The target is a putative pterin-4-alpha-carbinolamine dehydratase from a Marinimicrobia bacterium.

Target sequence: MSCLSENEIQDRLLELNGWNFNENAVRKTFTFETYMESIGFINRLAEIAEEANHHPDMVVGWCRIDVAFTSHDQGGVTLACIQMAKAAESVL

Starting nanobody, numbered sequentially along the chain: EVQLVESGGGVVQPGGSLRLSCAASGFTISSYFMYWYRQAAGIERELIASIFPRGFTLYVDSVKGRFTISRDNSENTMYLQMNSLRAEDTGLYYCASARSGDDLSADEIEYWGQGTLVTVSS

Structure prediction before any mutation:
């Protein structure tokens, strides 16, 4: 419900590999050996995001997916954003 | 009336196992996000495991690989299998449910159980 402070965000990101907080979102770039592996990742993450009603912004490059989570409704990073970042890691 | 009732807590030695149960009544658990929270003395409740309506599961790093969340929809019951228990796992364990995975704040947790105590001590 409420946005986390930057200190709270950084503390929680210590448990995650490669995520950073910038531009009011938690972000990570994922790279893959093949393009279809990256598309598979997108599809698996999308299924979970749709169920949770909490969707990432994604930039799709060649074997590279930039993922960002923020709450547009709350205007910042919430606990749900951190949960979704963990979900992205679990579907790799 | 909606109720969540935890059971299965107890005293166990380090390295031991416990299985917690969360029996739900008044709603269908497979339609809800179901959670286990843990509260050690003097600190806030910590979300440790989640199971989504479709069965997707998430864990915090401190329990991943040791704890398994599951459910039996025919029994309307959620479980937490806790293996390789450590002293730092001591605390009150709560089950919780919500209709949405978007908010994990106390305001968005629709139902809480009463808690079951797990003590890990030598």
């Amino acid at each position: 419900m409420s946005c986390l402070s930057e200190n709270e965000i950084q503390d929680r990101l210590l448990e995650l590999n490669g995520w950073n907080f910038n531009e009011n979102a938690v972000r990570k770039t994922f790279t893959f050996e093949t393009y279809m592996e990256s598309i598979g990742f997108i599809n698996r993450l999308a299924e979970i995001a749709e169920e949770a009603n909490h969707h990432p912004d994604m930039v799709v490059g060649w074997c590279r997916i930039d993922v960002a989570f923020t709450s547009h409704d709350q205007g910042g990073v919430t606990l749900a954003c951190i949960q979704m970042a963990k979900a992205a890691e679990s579907v790799l | 009336e909606v109720q969540l009732v935890e059971s299965g807590g107890g005293v166990v030695q380090p390295g031991g196992s416990l299985r917690l149960s969360c029996a739900a009544s008044g709603f269908t658990i497979s339609s809800y996000f179901m959670y286990w929270y843990r509260q050690a003395a003097g600190i806030e409740r910590e979300l440790i495991a989640s199971i989504f309506p479709r069965g997707f599961t998430l864990y915090v790093d401190s329990v991943k690989g040791r704890f398994t969340i599951s459910r039996d929809n025919s029994e309307n019951t959620m479980y937490l299998q806790m293996n390789s228990l450590r002293a730092e796992d001591t605390g009150l364990y709560y089950c919780a449910s919500a209709r949405s995975g978007d908010d994990l704040s106390a305001d968005e947790i629709e139902y809480w159980g009463q808690g079951t105590l797990v003590t890990v001590s030598s």

All structures are computed, and whether a substitution strengthens, weakens or maintains binding is predicted rather than measured.

## Trial 1: D102G and S105T

With D102G and S105T in CDR3, the binder greatly underperforms the starting design in silico. Its Asp102 originally hydrogen-bonds to target His54, while its Ser105 only grazes target Met1. The variant has no reliable pose; losing the Asp102 bond is a plausible cause, but neither substitution is isolated.

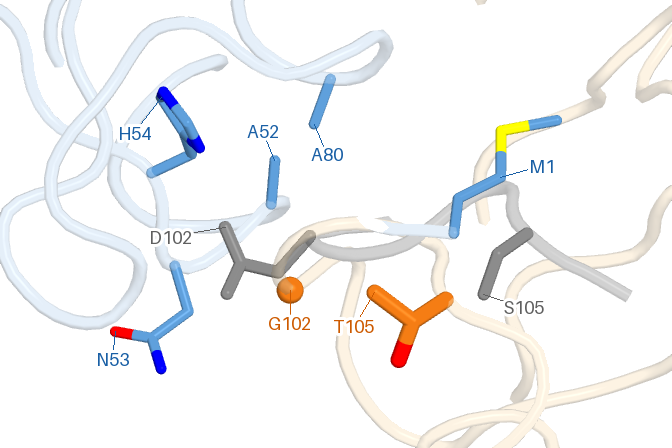
D102G and S105T near target Met1, Ala52 and His54, with old side chains gray, new ones orange and target residues blue. Dashes in these pictures mark polar contacts in a single prediction; the description keeps to bonds found in a majority of the models.

## Trial 2: Y59L, D103Y and L104D

Combining Y59L in CDR2 with D103Y and L104D in CDR3 is predicted to diminish binding sharply. Binder Tyr59 and Asp103 hardly reach the target, whereas binder Leu104 rests against target Leu79 and Gln83. No dependable pose emerges, perhaps because aspartate brings charge into a largely nonpolar contact.

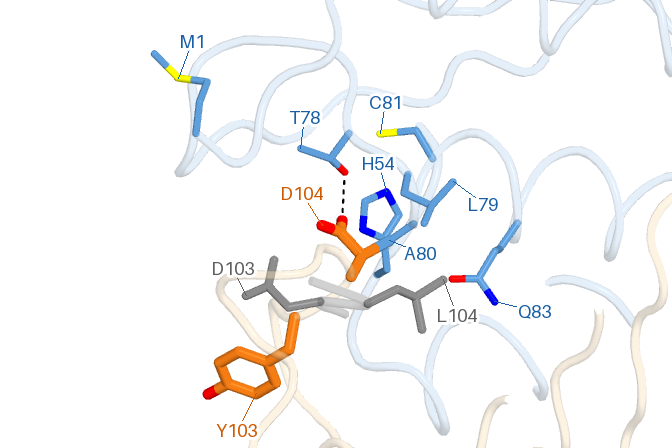
L104D and D103Y near target Leu79, Ala80 and Gln83.

## Trial 3: F52N, F56S and D102T

The F52N, F56S and D102T variant is far less likely to bind, by the model. In CDR2, Phe52 lies against target Ile48 and Glu51, and Phe56 covers target Ile48, Ala87, Ser90 and Val91. Small polar replacements probably sacrifice this packing, while D102T removes the carboxylate bonded to target His54. The variant's placement is too uncertain to confirm this.

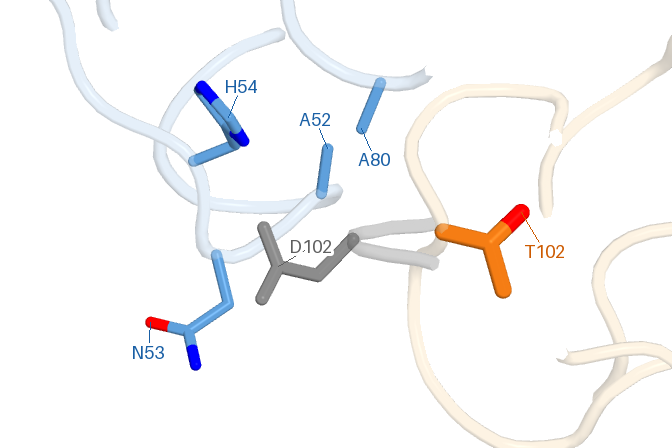
D102T, with the variant overlaid on the earlier pose, near target Ala52, Asn53 and His54.

## Trial 4: R54S

R54S in CDR2 is predicted to boost binding, and this variant becomes the current lead. Binder Arg54 leans on target Glu51 and forms a backbone hydrogen bond with it. Serine keeps that bond and adds one through its side chain. A short hydroxyl donor appears to suit this carboxylate better than a long, flexible cation.

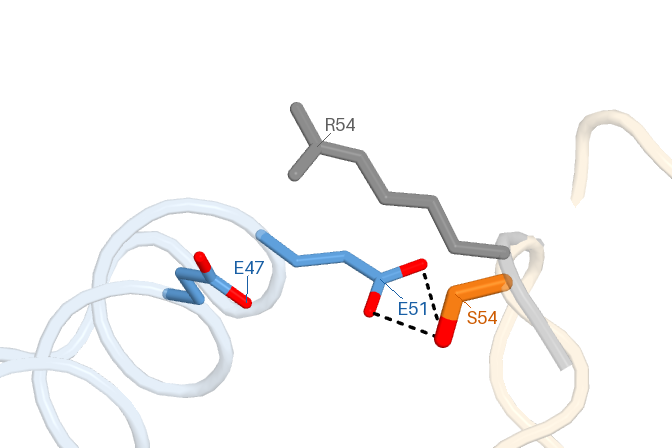
R54S beside target Glu47 and Glu51.

## Trial 5: D102V

D102V underperforms the current lead in silico. Binder Asp102 now pairs its backbone with that of target Ala52 and hydrogen-bonds to target His54, whereas valine holds no persistent contact. These bonds seem to outweigh any repulsion between the aspartate and nearby target Asp73.

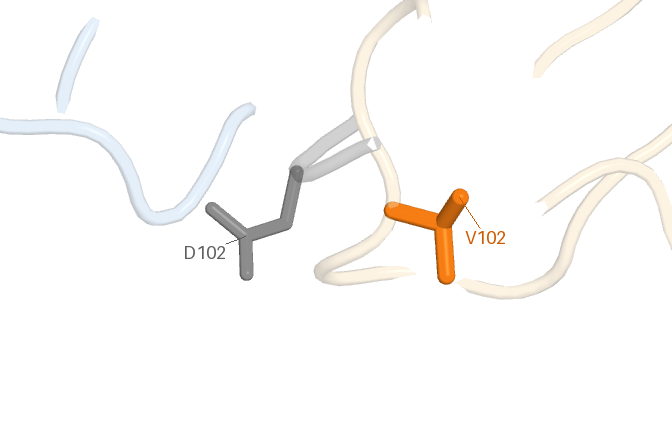
D102V, with the old binder overlaid on the new pose and no target residue close enough to draw.

## Trial 6: F52W and P53H

Together, F52W and P53H in CDR2 make binding less likely, by the model. Binder Trp52 retains contact with target Ile48 and Glu51 and reaches Ala52, while binder His53 adds a backbone hydrogen bond to target Glu51. However, binder Ser50 loses its bond to target Gln83, and binder Phe56 leaves target Val91. The larger rings may gain local contacts by displacing their neighbours.

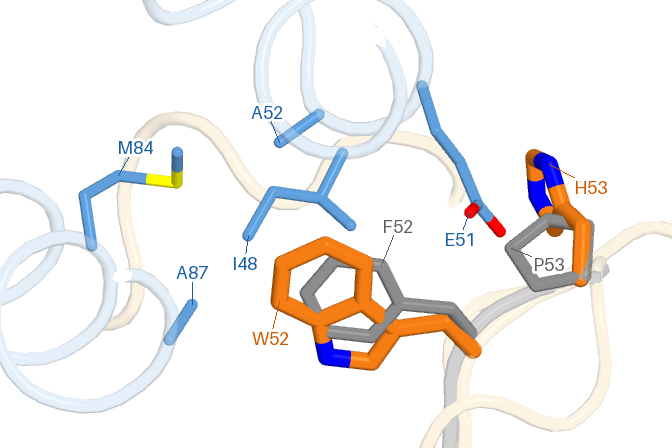
F52W and P53H near target Ile48, Glu51 and Ala52.

## Trial 7: P53H

P53H alone is predicted to diminish binding severely. Binder Pro53 sits against target Glu51, and with histidine the model finds no convincing pose. Proline may hold CDR2 in a suitable shape. The milder loss in trial 6 suggests that Trp52 partly offsets its removal.

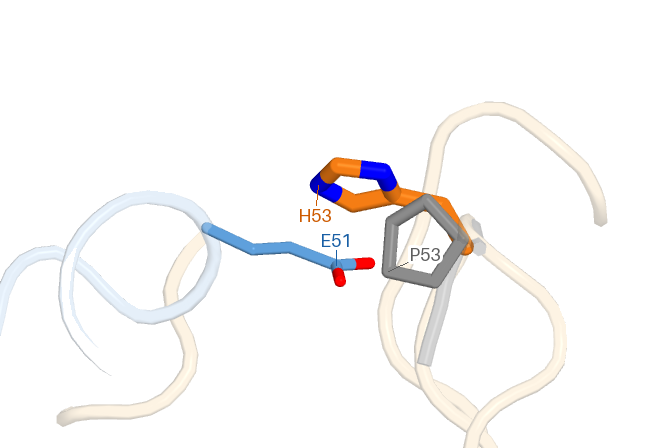
P53H beside target Glu51.

## Trial 8: F56L, S100N and E110D

The combination of F56L, S100N and E110D outperforms the current lead in silico, and all three are carried forward. Binder Leu56 keeps contact with target Ile48 and Ala87 but gives up Ser90 and Val91. In CDR3, position 100 still only skims target Ala52 and Asn53, and position 110 still has no lasting contact.

Elsewhere, binder Tyr59 and Asp61 gain backbone hydrogen bonds to target Lys86 and Glu15, respectively, and binder Asp103 bonds to target Ser2. The smaller leucine may let the binder settle differently, although no single substitution can take the credit.

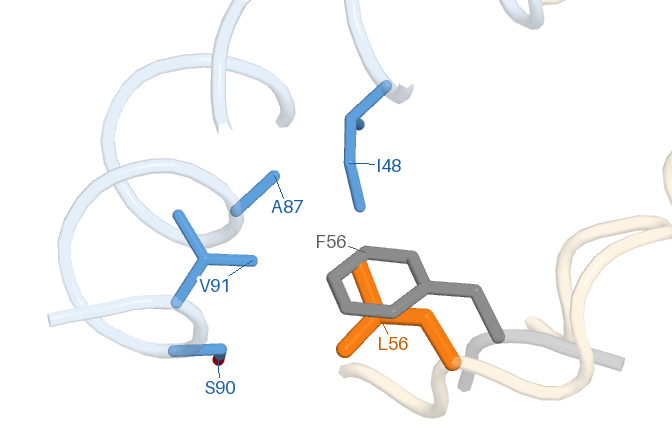
F56L near target Ile48, Ala87, Ser90 and Val91.

## Trial 9: P53H

On the updated lead, P53H underperforms by a wide margin in silico. Like proline, histidine touches target Glu51, and it adds a backbone hydrogen bond there, but binder Asp61 loses its backbone bond to target Glu15. This exchange hardly explains so large a drop, which may instead reflect proline's role in shaping the loop.

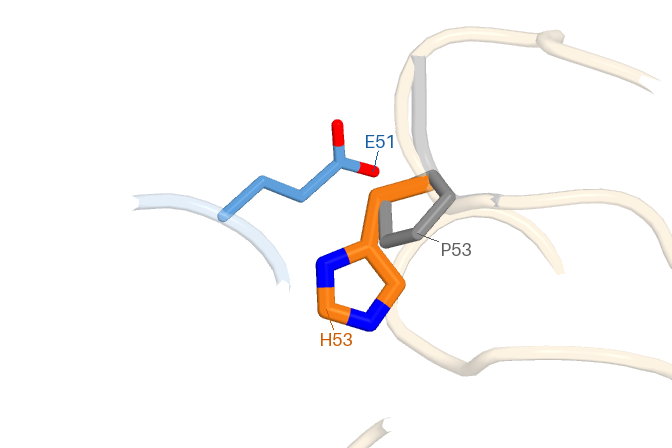
P53H next to target Glu51.

## Trial 10: P53H and L104T

Pairing P53H with L104T leaves the design much less likely to bind, by the model. Binder Pro53 contacts target Glu51, and binder Leu104 nestles against target Leu79, Ala80 and Gln83; the variant cannot be placed reliably. Threonine's hydroxyl may suit that patch poorly, but P53H alone already causes a large predicted loss.

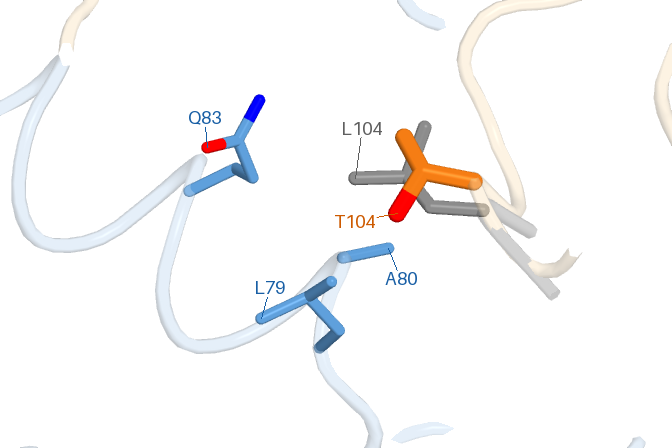
L104T near target Leu79, Ala80 and Gln83.

## Trial 11: F52W and D102G

F52W with D102G is predicted to diminish binding. Binder Trp52 extends its packing beyond target Ile48 and Glu51 to Ala52, Met84 and Ala87. Binder Gly102 keeps the backbone bond to target Ala52 but loses the bond to His54.

Binder Leu47 and Leu56 also separate from target Leu79 and Ile48, respectively, and binder Asp61 loses its backbone bond to target Glu15. As in trial 6, wider tryptophan contacts come with losses elsewhere.

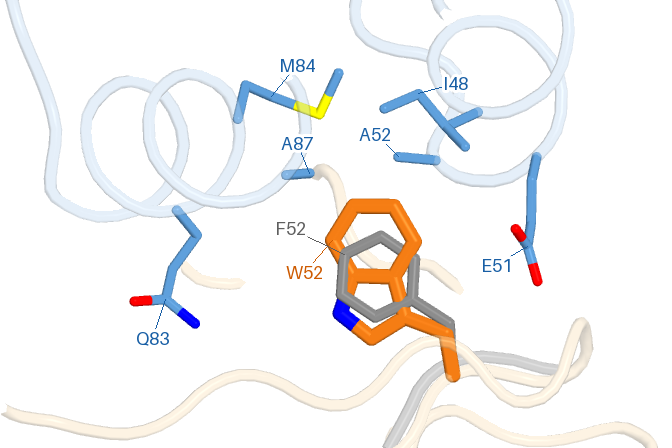
F52W among target Ile48, Glu51, Ala52, Met84 and Ala87.

## Trial 12: P53H, Y59Q and D103Y

A variant carrying P53H, Y59Q and D103Y strongly underperforms in silico. Besides replacing the proline at target Glu51, it alters the binder residues hydrogen-bonded to target Lys86 and Ser2. With no trustworthy pose and P53H present, the effects of the other substitutions remain unclear.

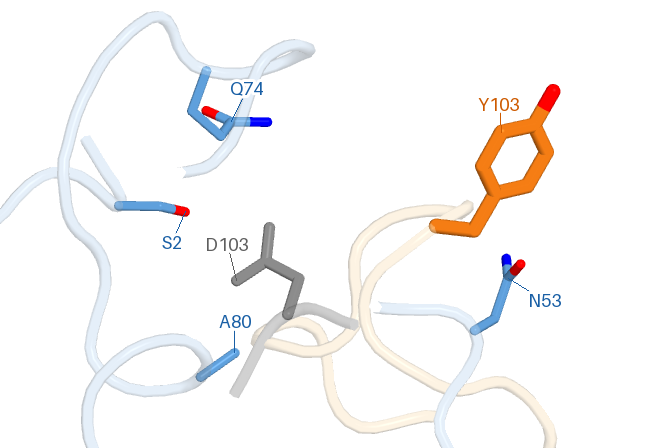
D103Y, with the variant overlaid on the earlier pose, near target Ser2, Asn53, Gln74 and Ala80.

## Trial 13: L56Y and L58N

L56Y and L58N in CDR2 are predicted to diminish binding greatly. Binder Leu56 meets target Ile48 and Ala87, and binder Leu58 lies along target Gln83, Lys86 and Ala87. The variant's position is unresolved. Added bulk at 56 and polarity at 58 could each disturb packing against these helices.

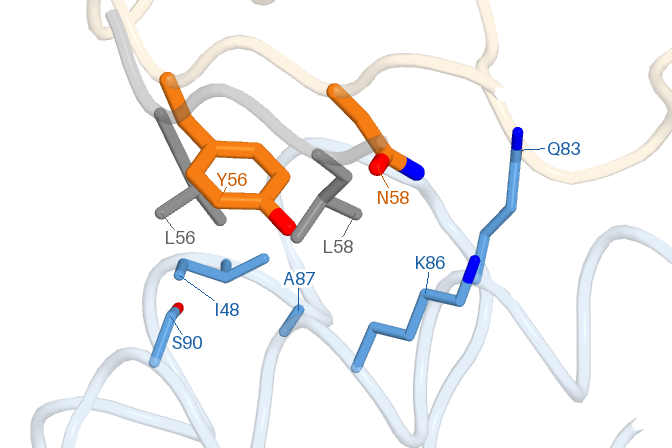
L58N and L56Y near target Ile48, Gln83, Lys86 and Ala87.

## Trial 14: L56V and L104V

With L56V and L104V, the design is more likely to bind, by the model, and becomes the current lead. Binder Val56 touches only target Ile48, while binder Phe52 now reaches target Ala87. Binder Val104 preserves the contacts with target Leu79, Ala80 and Gln83, though binder Asp103 loses its bond to target Ser2. Compact nonpolar side chains may allow a closer fit, but their separate contributions are unknown.

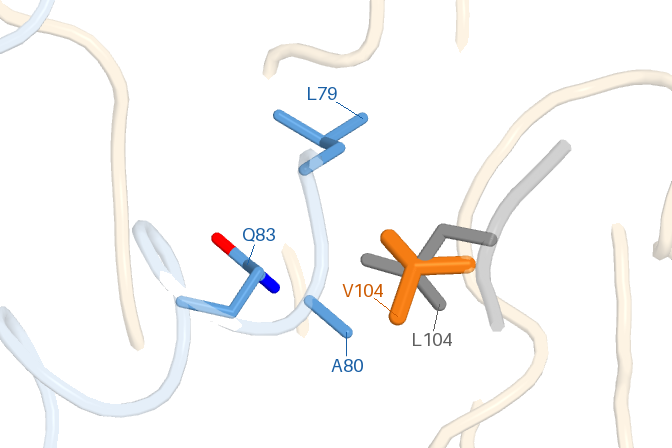
L104V against target Leu79, Ala80 and Gln83.

## Trial 15: N100M

N100M in CDR3 falls far short of the current lead in silico. Binder Asn100 merely brushes target Ala52 and Asn53, yet methionine leaves no credible pose. The contacts do not explain this; an effect on loop conformation is possible.

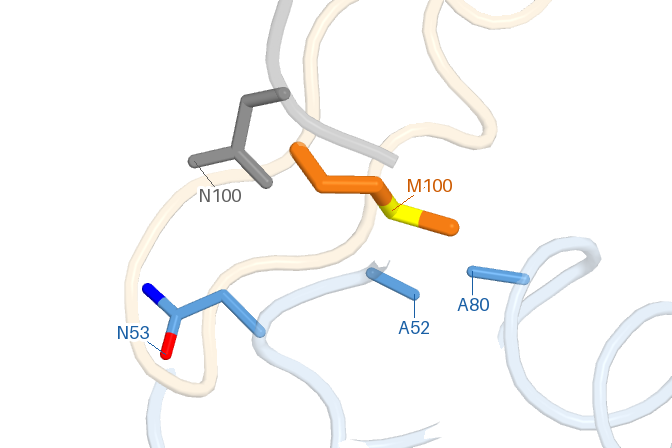
N100M near target Ala52, Asn53 and Ala80.

## Trial 16: S54T and Y59W

S54T and Y59W together make binding far less likely, by the model. Binder Ser54 hydrogen-bonds to target Glu51, and binder Tyr59 has a backbone bond to target Lys86. The replacements could in principle keep these bonds, but no clear pose results. Threonine's extra methyl group or tryptophan's larger ring may be hard to accommodate.

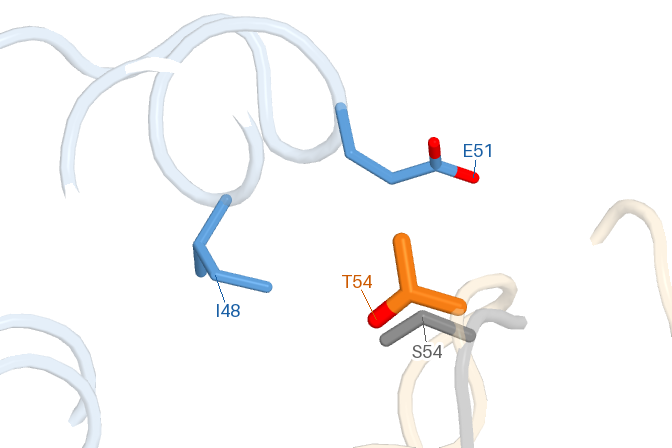
S54T beside target Ile48 and Glu51.

## Trial 17: S54K and V56Y

Introducing S54K and V56Y is predicted to diminish binding steeply. Binder Lys54 keeps the backbone bond to target Glu51 but, like the original arginine, leans on it without serine's side-chain bond. Binder Tyr56 touches target Val91 as well as Ile48. Meanwhile, binder Phe52 leaves target Ala87, and binder Asp61 loses its backbone bond to target Glu15. Together, the larger residues seem to undo the closer fit.

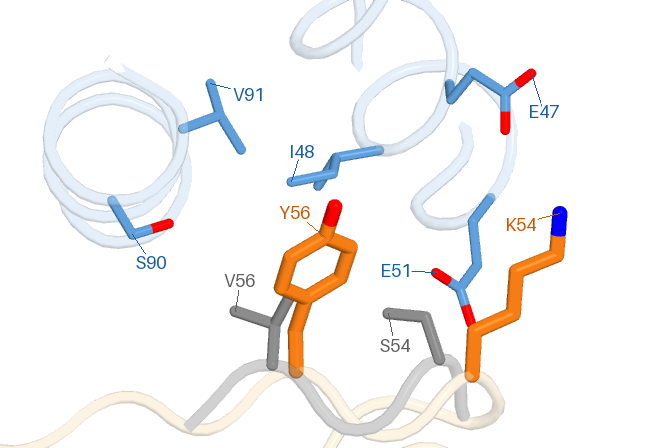
V56Y and S54K near target Ile48, Glu51 and Val91.

## Final design

The best design comes from trial 14 and carries R54S, F56V, S100N, L104V and E110D relative to the start. It far outperforms the starting nanobody in silico, and its interface is predicted with confidence.

Final sequence: EVQLVESGGGVVQPGGSLRLSCAASGFTISSYFMYWYRQAAGIERELIASIFPSGVTLYVDSVKGRFTISRDNSENTMYLQMNSLRAEDTGLYYCASARNGDDVSADEIDYWGQGTLVTVSS

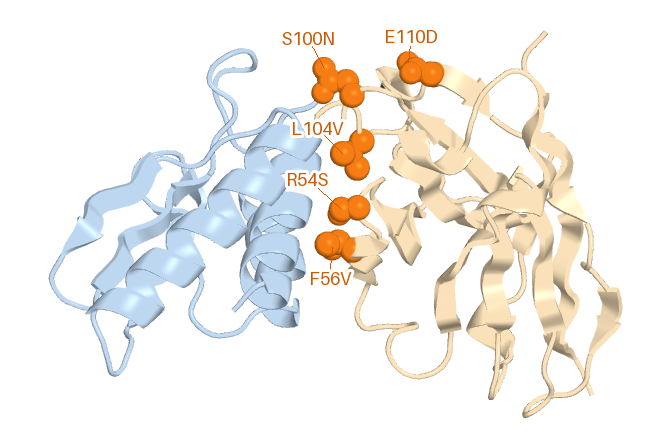
The final complex, with the target pale blue, the binder pale orange and side chains that differ from the start as orange spheres.

## What the predictions favor

The predictions favor moderately sized nonpolar side chains against the target's helices. Binder Phe52 and Val56 cover target Ile48, binder Leu58 follows target Gln83, Lys86 and Ala87, and binder Val104 meets target Leu79 and Ala80. Binder Phe33, Leu47 and Ser50 also make contact, but are never varied.

The preferred polar contacts use short side chains: binder Ser54 for target Glu51, and binder Asp102 for target His54. The backbones of binder Gly101 and Asp102 also bond to target Ala52.

On the binder, the model disfavors histidine in place of Pro53, methionine at 100 and valine at 102. Evidence from combined substitutions also argues, less directly, against tryptophan at 52, lysine or threonine at 54, tyrosine at 56, replacing Tyr59, and polar residues at 52, 56, 58 or 104. Extra local contacts are a poor guide to predicted binding when they come with losses elsewhere in the interface.